# Nanobody variants against an Actinomycetes carrier domain

The nanobody covered a largely hydrophobic patch on a carrier domain-containing protein from Actinomycetes, made up of one face of a helix and the neighbouring loops, with acidic residues around its rim. All structures and effects on binding described here were computed, and none was measured.

Target sequence: MSLVQQRFHTLLSTKLGISESEFTASTTLEDLEFDSLALIELSVALQKEFGVVLDETEMTIESTVGEIGGKLDELVAA

Starting nanobody: EVQLVESGGGVVQPGRSLRLSCAASGFTLSDYDTHWVRQAPGKGLEWIGWIDPDGDTKYNPSLKSLVTISRDDSTNTLYLQMNSLRAEDTAIYYCARASIGGDRRIDIYWGKGTLVTVSS

Residues are numbered sequentially along each chain, without an antibody numbering scheme. In the starting model, binder D33, H35 and A98 surrounded target S36, while framework residues L45, W47 and W110 lay along the same helix. CDR3 reached across target L39 toward T60 and I61. Each step was made on, and compared with, the baseline, meaning the best design up to that point.

## Step 1: I108->T

This CDR3 replacement was predicted to weaken binding greatly. Binder I108 had rested against target L39, and with threonine the nanobody could not be placed reliably. A smaller side chain bearing a hydroxyl probably suited that nonpolar surface poorly.

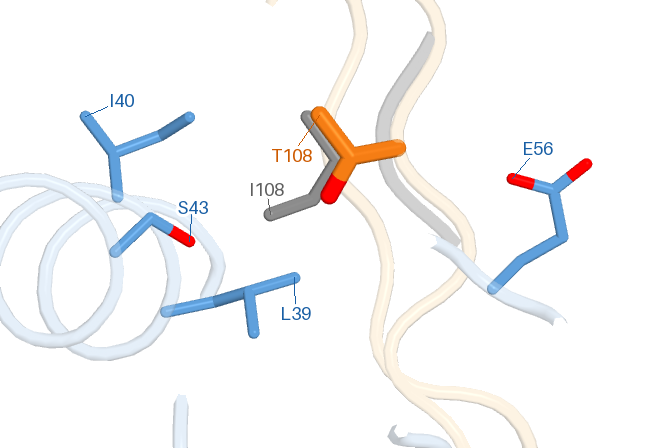
I108->T overlaid on the baseline pose near target L39, I40 and S43, with the old side chain gray, the new one orange and target residues blue. Only one of the repeated predictions is pictured each time, with dashes for its possible hydrogen bonds; the text follows the consensus of the predictions, so the two can differ.

## Step 2: I100->Y

With tyrosine at CDR3 position 100, the nanobody was predicted to bind worse. The isoleucine had touched target F34, D35 and L39. The variant's position on the target was uncertain, perhaps because a large, rigid ring was hard to accommodate at the start of the helix.

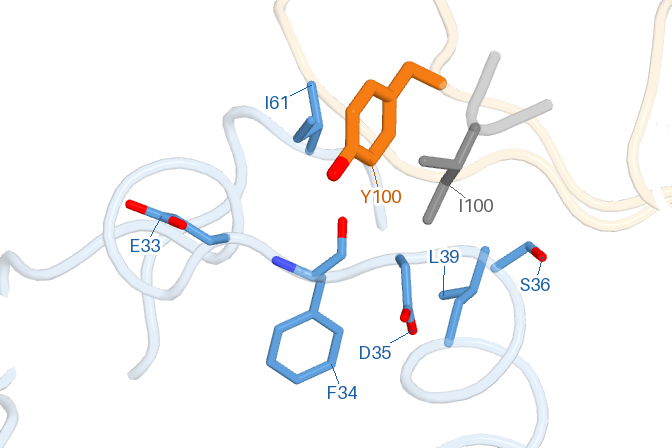
I100->Y overlaid on the baseline pose near target F34, D35 and L39.

## Step 3: R104->L

Leucine at CDR3 position 104 was predicted to strengthen binding. Arginine had leaned on target I61, whereas leucine lay against T60 and E62 and formed a backbone-to-backbone hydrogen bond with I61. Further along the loop, binder R105 gained contact with target E58, and binder I106 and I108 both reached target L54.

Leucine can cover the methyl group of threonine and the carbon stem of glutamate, and the wider changes suggest that it helped the whole loop settle. R104->L became part of the baseline.

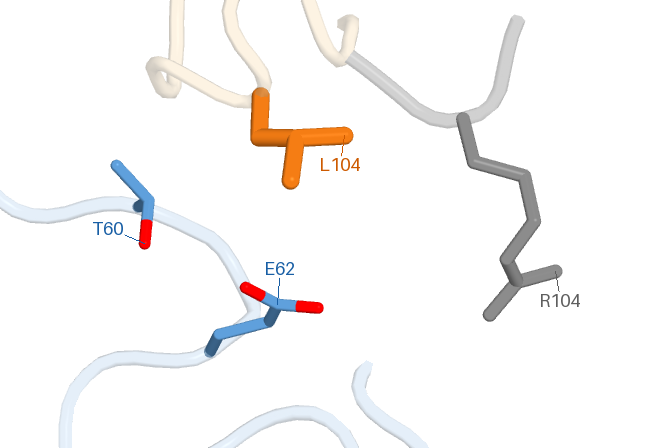
R104->L beside target T60 and E62, with the previous binder overlaid on the new pose.

## Step 4: R105->N

The variant with asparagine at the next CDR3 position was predicted to bind much worse. Binder R105 had stretched along target E58 and T60 and hydrogen-bonded to the backbone of D55. No dependable complex emerged with asparagine, which plausibly lacked the reach and positive charge suited to this acidic rim.

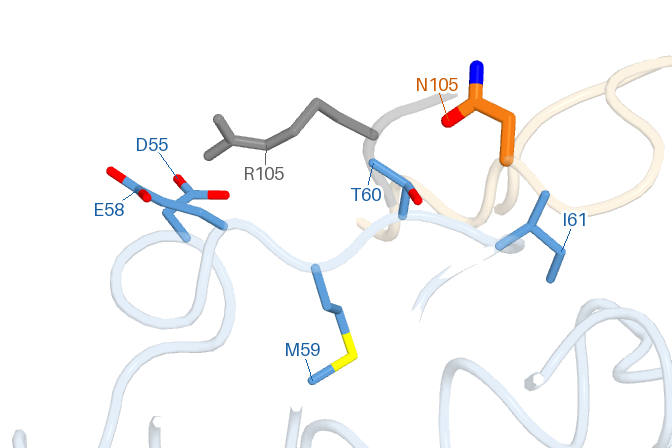
R105->N overlaid on the baseline pose near target D55, E58 and T60.

## Step 5: I106->G + I108->F

Together, these CDR3 replacements were predicted to weaken binding sharply. Binder I106 had nestled among target L39, L54, M59 and T60, sharing a backbone hydrogen bond with M59, while binder I108 had met target L39, I40, S43 and L54. The variant found no convincing placement. Glycine may have left a cavity and phenylalanine may have crowded the helix, but their effects could not be separated.

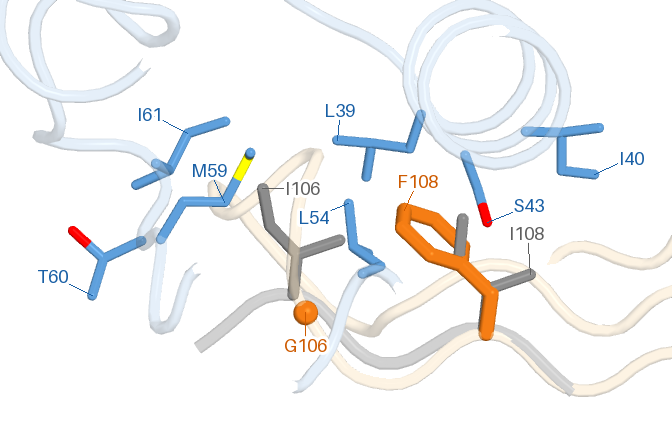
I106->G + I108->F overlaid on the baseline pose near target L39, I40, L54 and M59.

## Step 6: L104->Q

Glutamine at position 104 was predicted to weaken binding. It preserved the backbone hydrogen bond with target I61 and the contact with E62, but leaned on I61 in place of T60. Since that bond survived, leucine's advantage probably came partly from its nonpolar side chain fitting against T60.

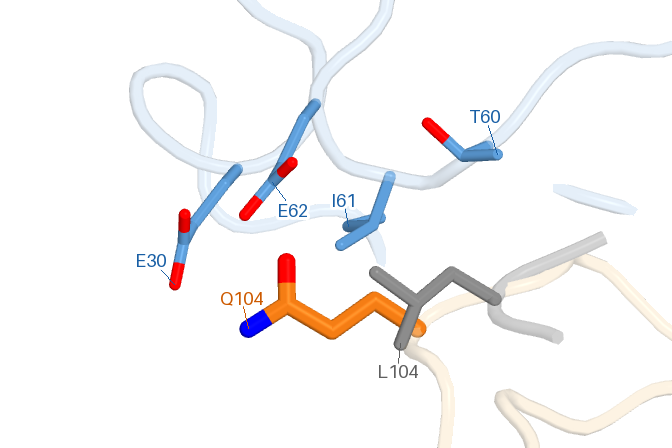
L104->Q beside target T60, I61 and E62.

## Step 7: H35->V

With this CDR1 replacement, the nanobody was predicted to bind far worse. Binder H35 had hydrogen-bonded to target S36 while also touching L37 and I40, and the valine variant had no well-defined binding mode. Valine is shorter and cannot form a side-chain hydrogen bond, so it likely failed to serve this mixed polar and nonpolar site.

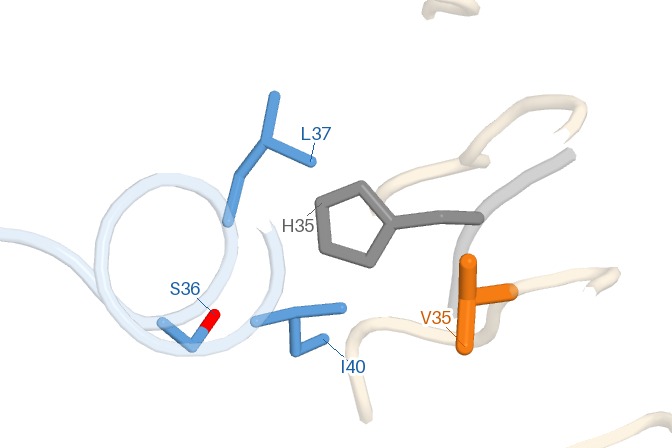
H35->V beside target S36, L37 and I40.

## Step 8: A98->V + D107->E

This pair of CDR3 replacements was predicted to strengthen binding greatly. Binder A98 had touched target S36 and I40, and valine kept both while extending to L39. Neither aspartate nor glutamate at binder position 107 made lasting contact with the target.

Valine's extra methyl groups may have filled a gap against the helix. However, neither replacement was tried alone, and E107 could have acted through the shape of the loop. Both joined L104 in the baseline.

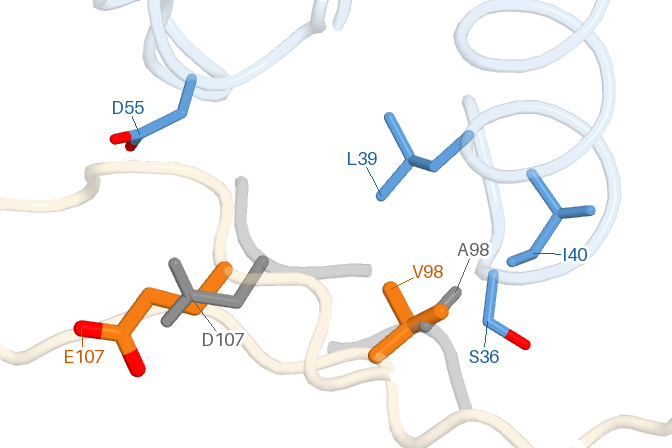
A98->V + D107->E with target S36, L39, I40 and D55.

## Step 9: D33->L + I100->L

Leucines at these CDR1 and CDR3 positions gave a variant predicted to bind much worse. Binder D33 had hydrogen-bonded to target S36, whereas binder I100 by now only grazed target L39 and I61. The new complex could not be modelled with confidence. Losing a partner for the serine hydroxyl was a plausible cause, although I100->L may have contributed.

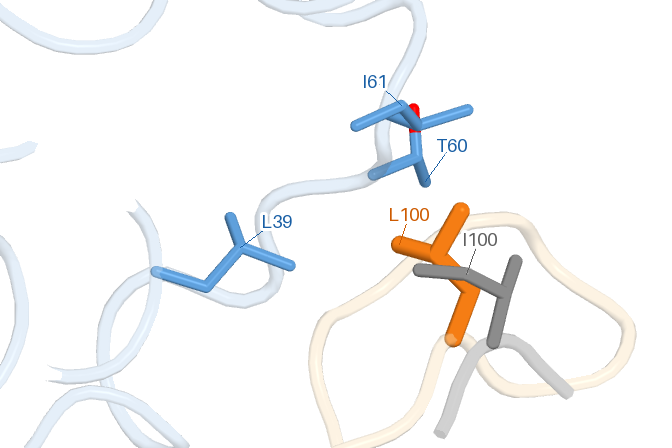
I100->L overlaid on the baseline pose near target L39, T60 and I61.

## Step 10: I100->Y + I106->F

These aromatic replacements in CDR3 were predicted to weaken binding severely. Binder I100 had sat at the margin of the interface, but I106 had fitted among target L39, L54, M59 and T60. No trustworthy pose remained, possibly because the rings were too bulky. Tyrosine had already been unfavorable on the starting design, so phenylalanine's share was unclear.

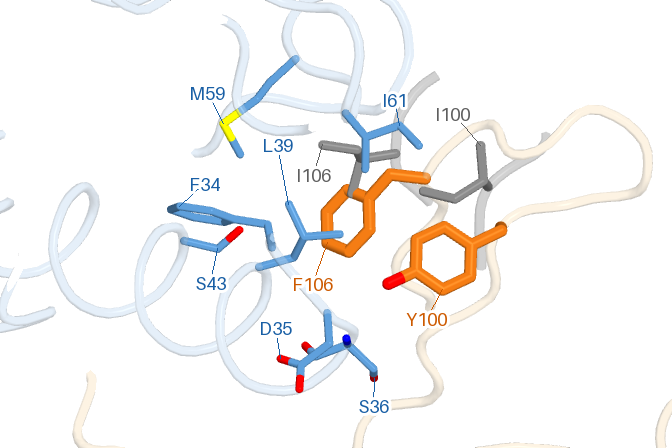
I100->Y + I106->F with target F34, D35, L39, M59 and I61.

## Step 11: H35->F + I106->W

Carrying phenylalanine in CDR1 and tryptophan in CDR3, the nanobody was predicted to bind far worse. Its placement was unresolved. Phenylalanine lacks the ring nitrogens that allowed binder H35 to hydrogen-bond to target S36, and tryptophan may have overfilled the space between target L39, L54 and M59. Either could have accounted for the loss.

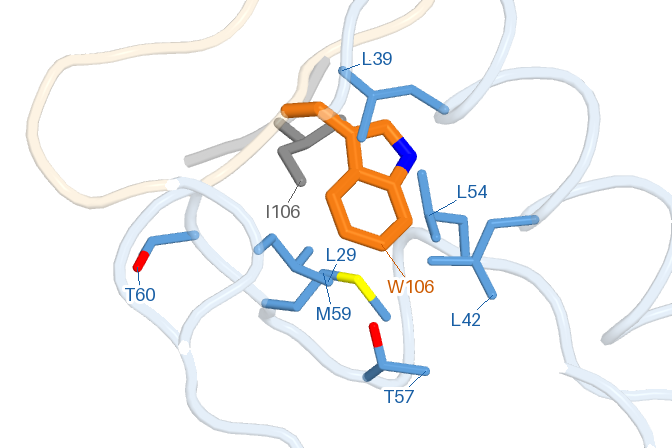
I106->W overlaid on the baseline pose near target L29, L39, L54 and M59.

## Step 12: I100->S + I108->T

Exchanging these CDR3 isoleucines for small polar residues was predicted to weaken binding substantially. Binder I108 had covered target I40 and L54, and binder I100 had brushed target L39 and I61. The variant had no reliable pose, consistent with a loss of hydrophobic contact as in step 1, though serine's part was not isolated.

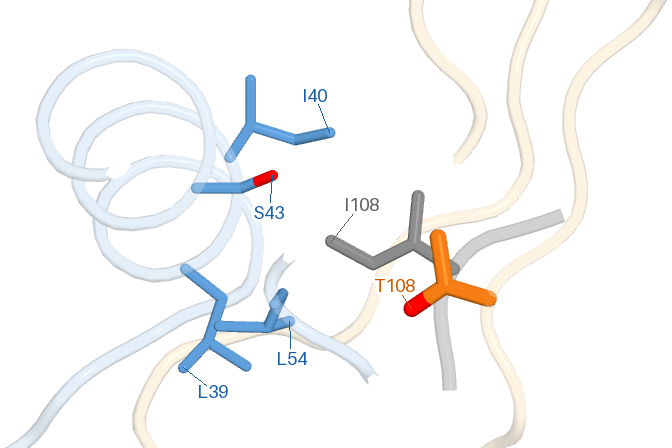
I108->T overlaid on the baseline pose near target L39, I40 and L54.

## Step 13: V98->G + I106->L

This CDR3 combination was predicted to bind much worse, and it could not be positioned convincingly. Glycine removed the side chain that had met target S36, L39 and I40, and may also have loosened the loop. Leucine altered the shape presented to target L54 and M59. This step alone could not divide the effect between them.

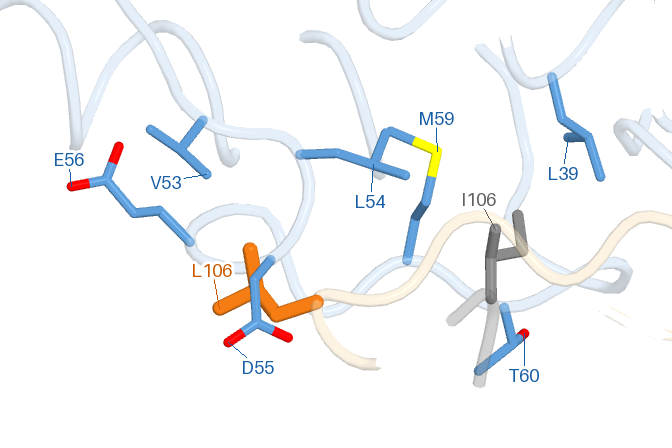
I106->L overlaid on the baseline pose near target L39, L54, M59 and T60.

## Step 14: V98->L + I100->V

These aliphatic replacements in CDR3 were predicted to weaken binding greatly. Binder V98 had sat directly against the target helix, with I100 only skimming target L39 and I61. The variant lacked a clear binding mode. Leucine may have been too long for position 98, although shortening position 100 could also have mattered.

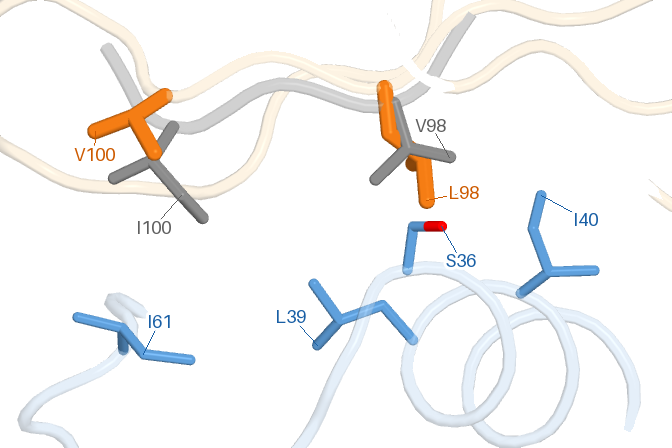
V98->L + I100->V overlaid on the baseline pose near target S36, L39, I40 and I61.

## Step 15: L104->A + R105->T

With these neighbouring CDR3 side chains shortened, the nanobody was predicted to bind far worse. Alanine kept the backbone hydrogen bond with target I61 and the contact with E62, but lost T60. Binder R105 had formed a salt bridge with target D55 and lain along E58 and T60, whereas threonine made no persistent contact.

The backbone hydrogen bond between binder I106 and target M59 also disappeared, and firmer contact between binder I100 and target L39 did not compensate. The longer side chains, one or both, seem to have helped hold the backbones together.

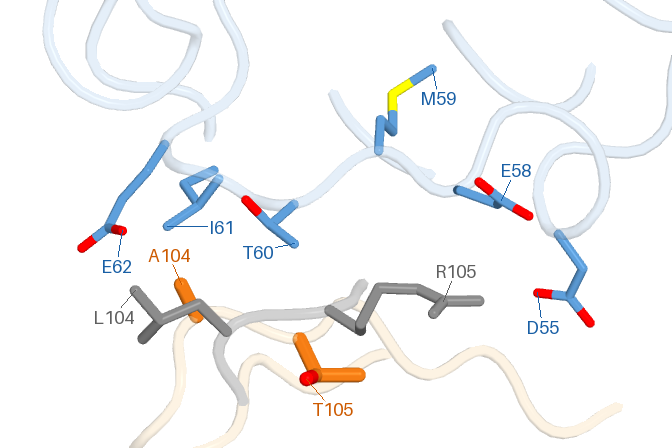
L104->A + R105->T with target D55, E58, T60, I61 and E62.

## Step 16: V98->Y

Tyrosine at the base of CDR3 was predicted to weaken binding drastically. Valine had fitted against target S36, L39 and I40, and no credible complex was obtained with the ring in its place. Together with step 14, this suggested limited room between position 98 and the helix.

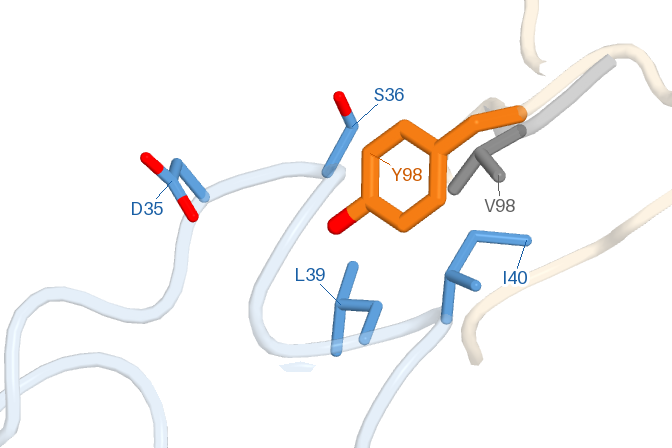
V98->Y overlaid on the baseline pose near target D35, S36, L39 and I40.

## Step 17: I106->L

With leucine at position 106 as its only change, the variant was predicted to bind much worse. Isoleucine had combined packing among target L39, L54, M59 and T60 with a backbone hydrogen bond to M59, while leucine left the pose uncertain. These residues have the same size and similar hydrophobicity, so isoleucine's branching close to the backbone probably mattered. This replacement was enough for a large predicted loss without the glycine of step 13.

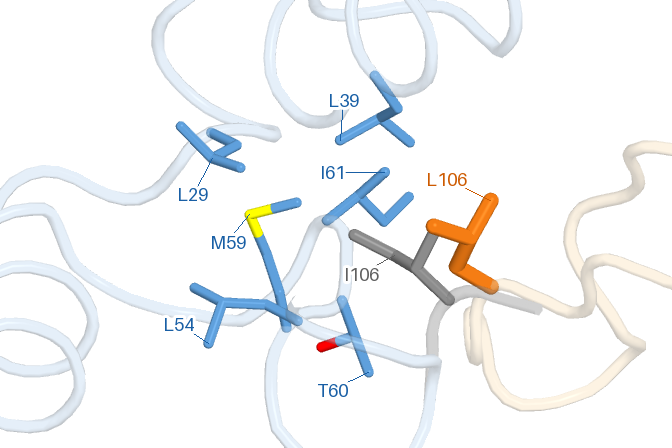
I106->L beside target L29, L39, L54, M59 and T60.

## The design with A98->V + L104 from R104->L + D107->E

The best design overall was the baseline established in step 8, which also carried the replacement from step 3. It was predicted to bind far better than the starting nanobody, and its interface was modelled with moderate confidence.

Final nanobody: EVQLVESGGGVVQPGRSLRLSCAASGFTLSDYDTHWVRQAPGKGLEWIGWIDPDGDTKYNPSLKSLVTISRDDSTNTLYLQMNSLRAEDTAIYYCARVSIGGDLRIEIYWGKGTLVTVSS

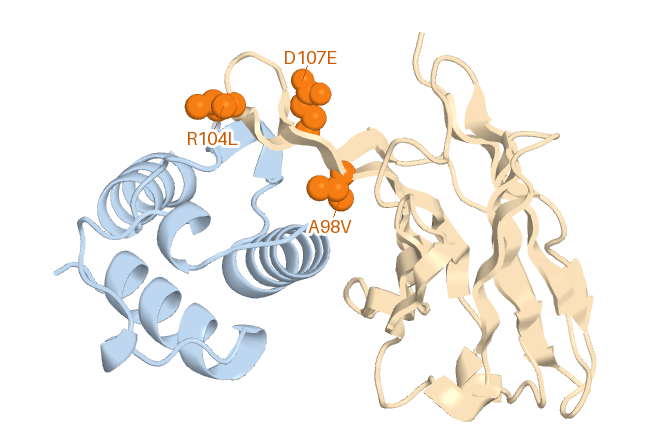
The whole final complex, with the target pale blue, the binder pale orange and the side chains from A98->V + R104->L + D107->E as orange spheres.

## What this target wants from a binder

Around target S36, the predictions favored hydrogen-bonding partners, supplied by binder D33 and H35. Along the rest of the helix they favored nonpolar cover, with a compact V98 against target L39 and I40, and binder I108 spanning target I40 and L54. Binder L45, W47, W50 and W110 added to that cover but were never varied. V98 was favored in combination with E107, whose own role remained unknown.

Along the target loop from E58 to E62, the predictions favored a CDR3 whose backbone paired with M59 and I61. The preferred binder side chains were leucine at 104 against target T60, a long, positive arginine at 105 toward target D55, and isoleucine at 106 among target L39, L54 and M59.

The predictions argued against polar replacements at binder positions 104 and 108, short neutral residues at 105, aromatic bulk at 98 or 100, and nonpolar substitutes for the partners of target S36. At binder position 106 they favored a specific shape as well as hydrophobicity, since even leucine was predicted to weaken binding greatly.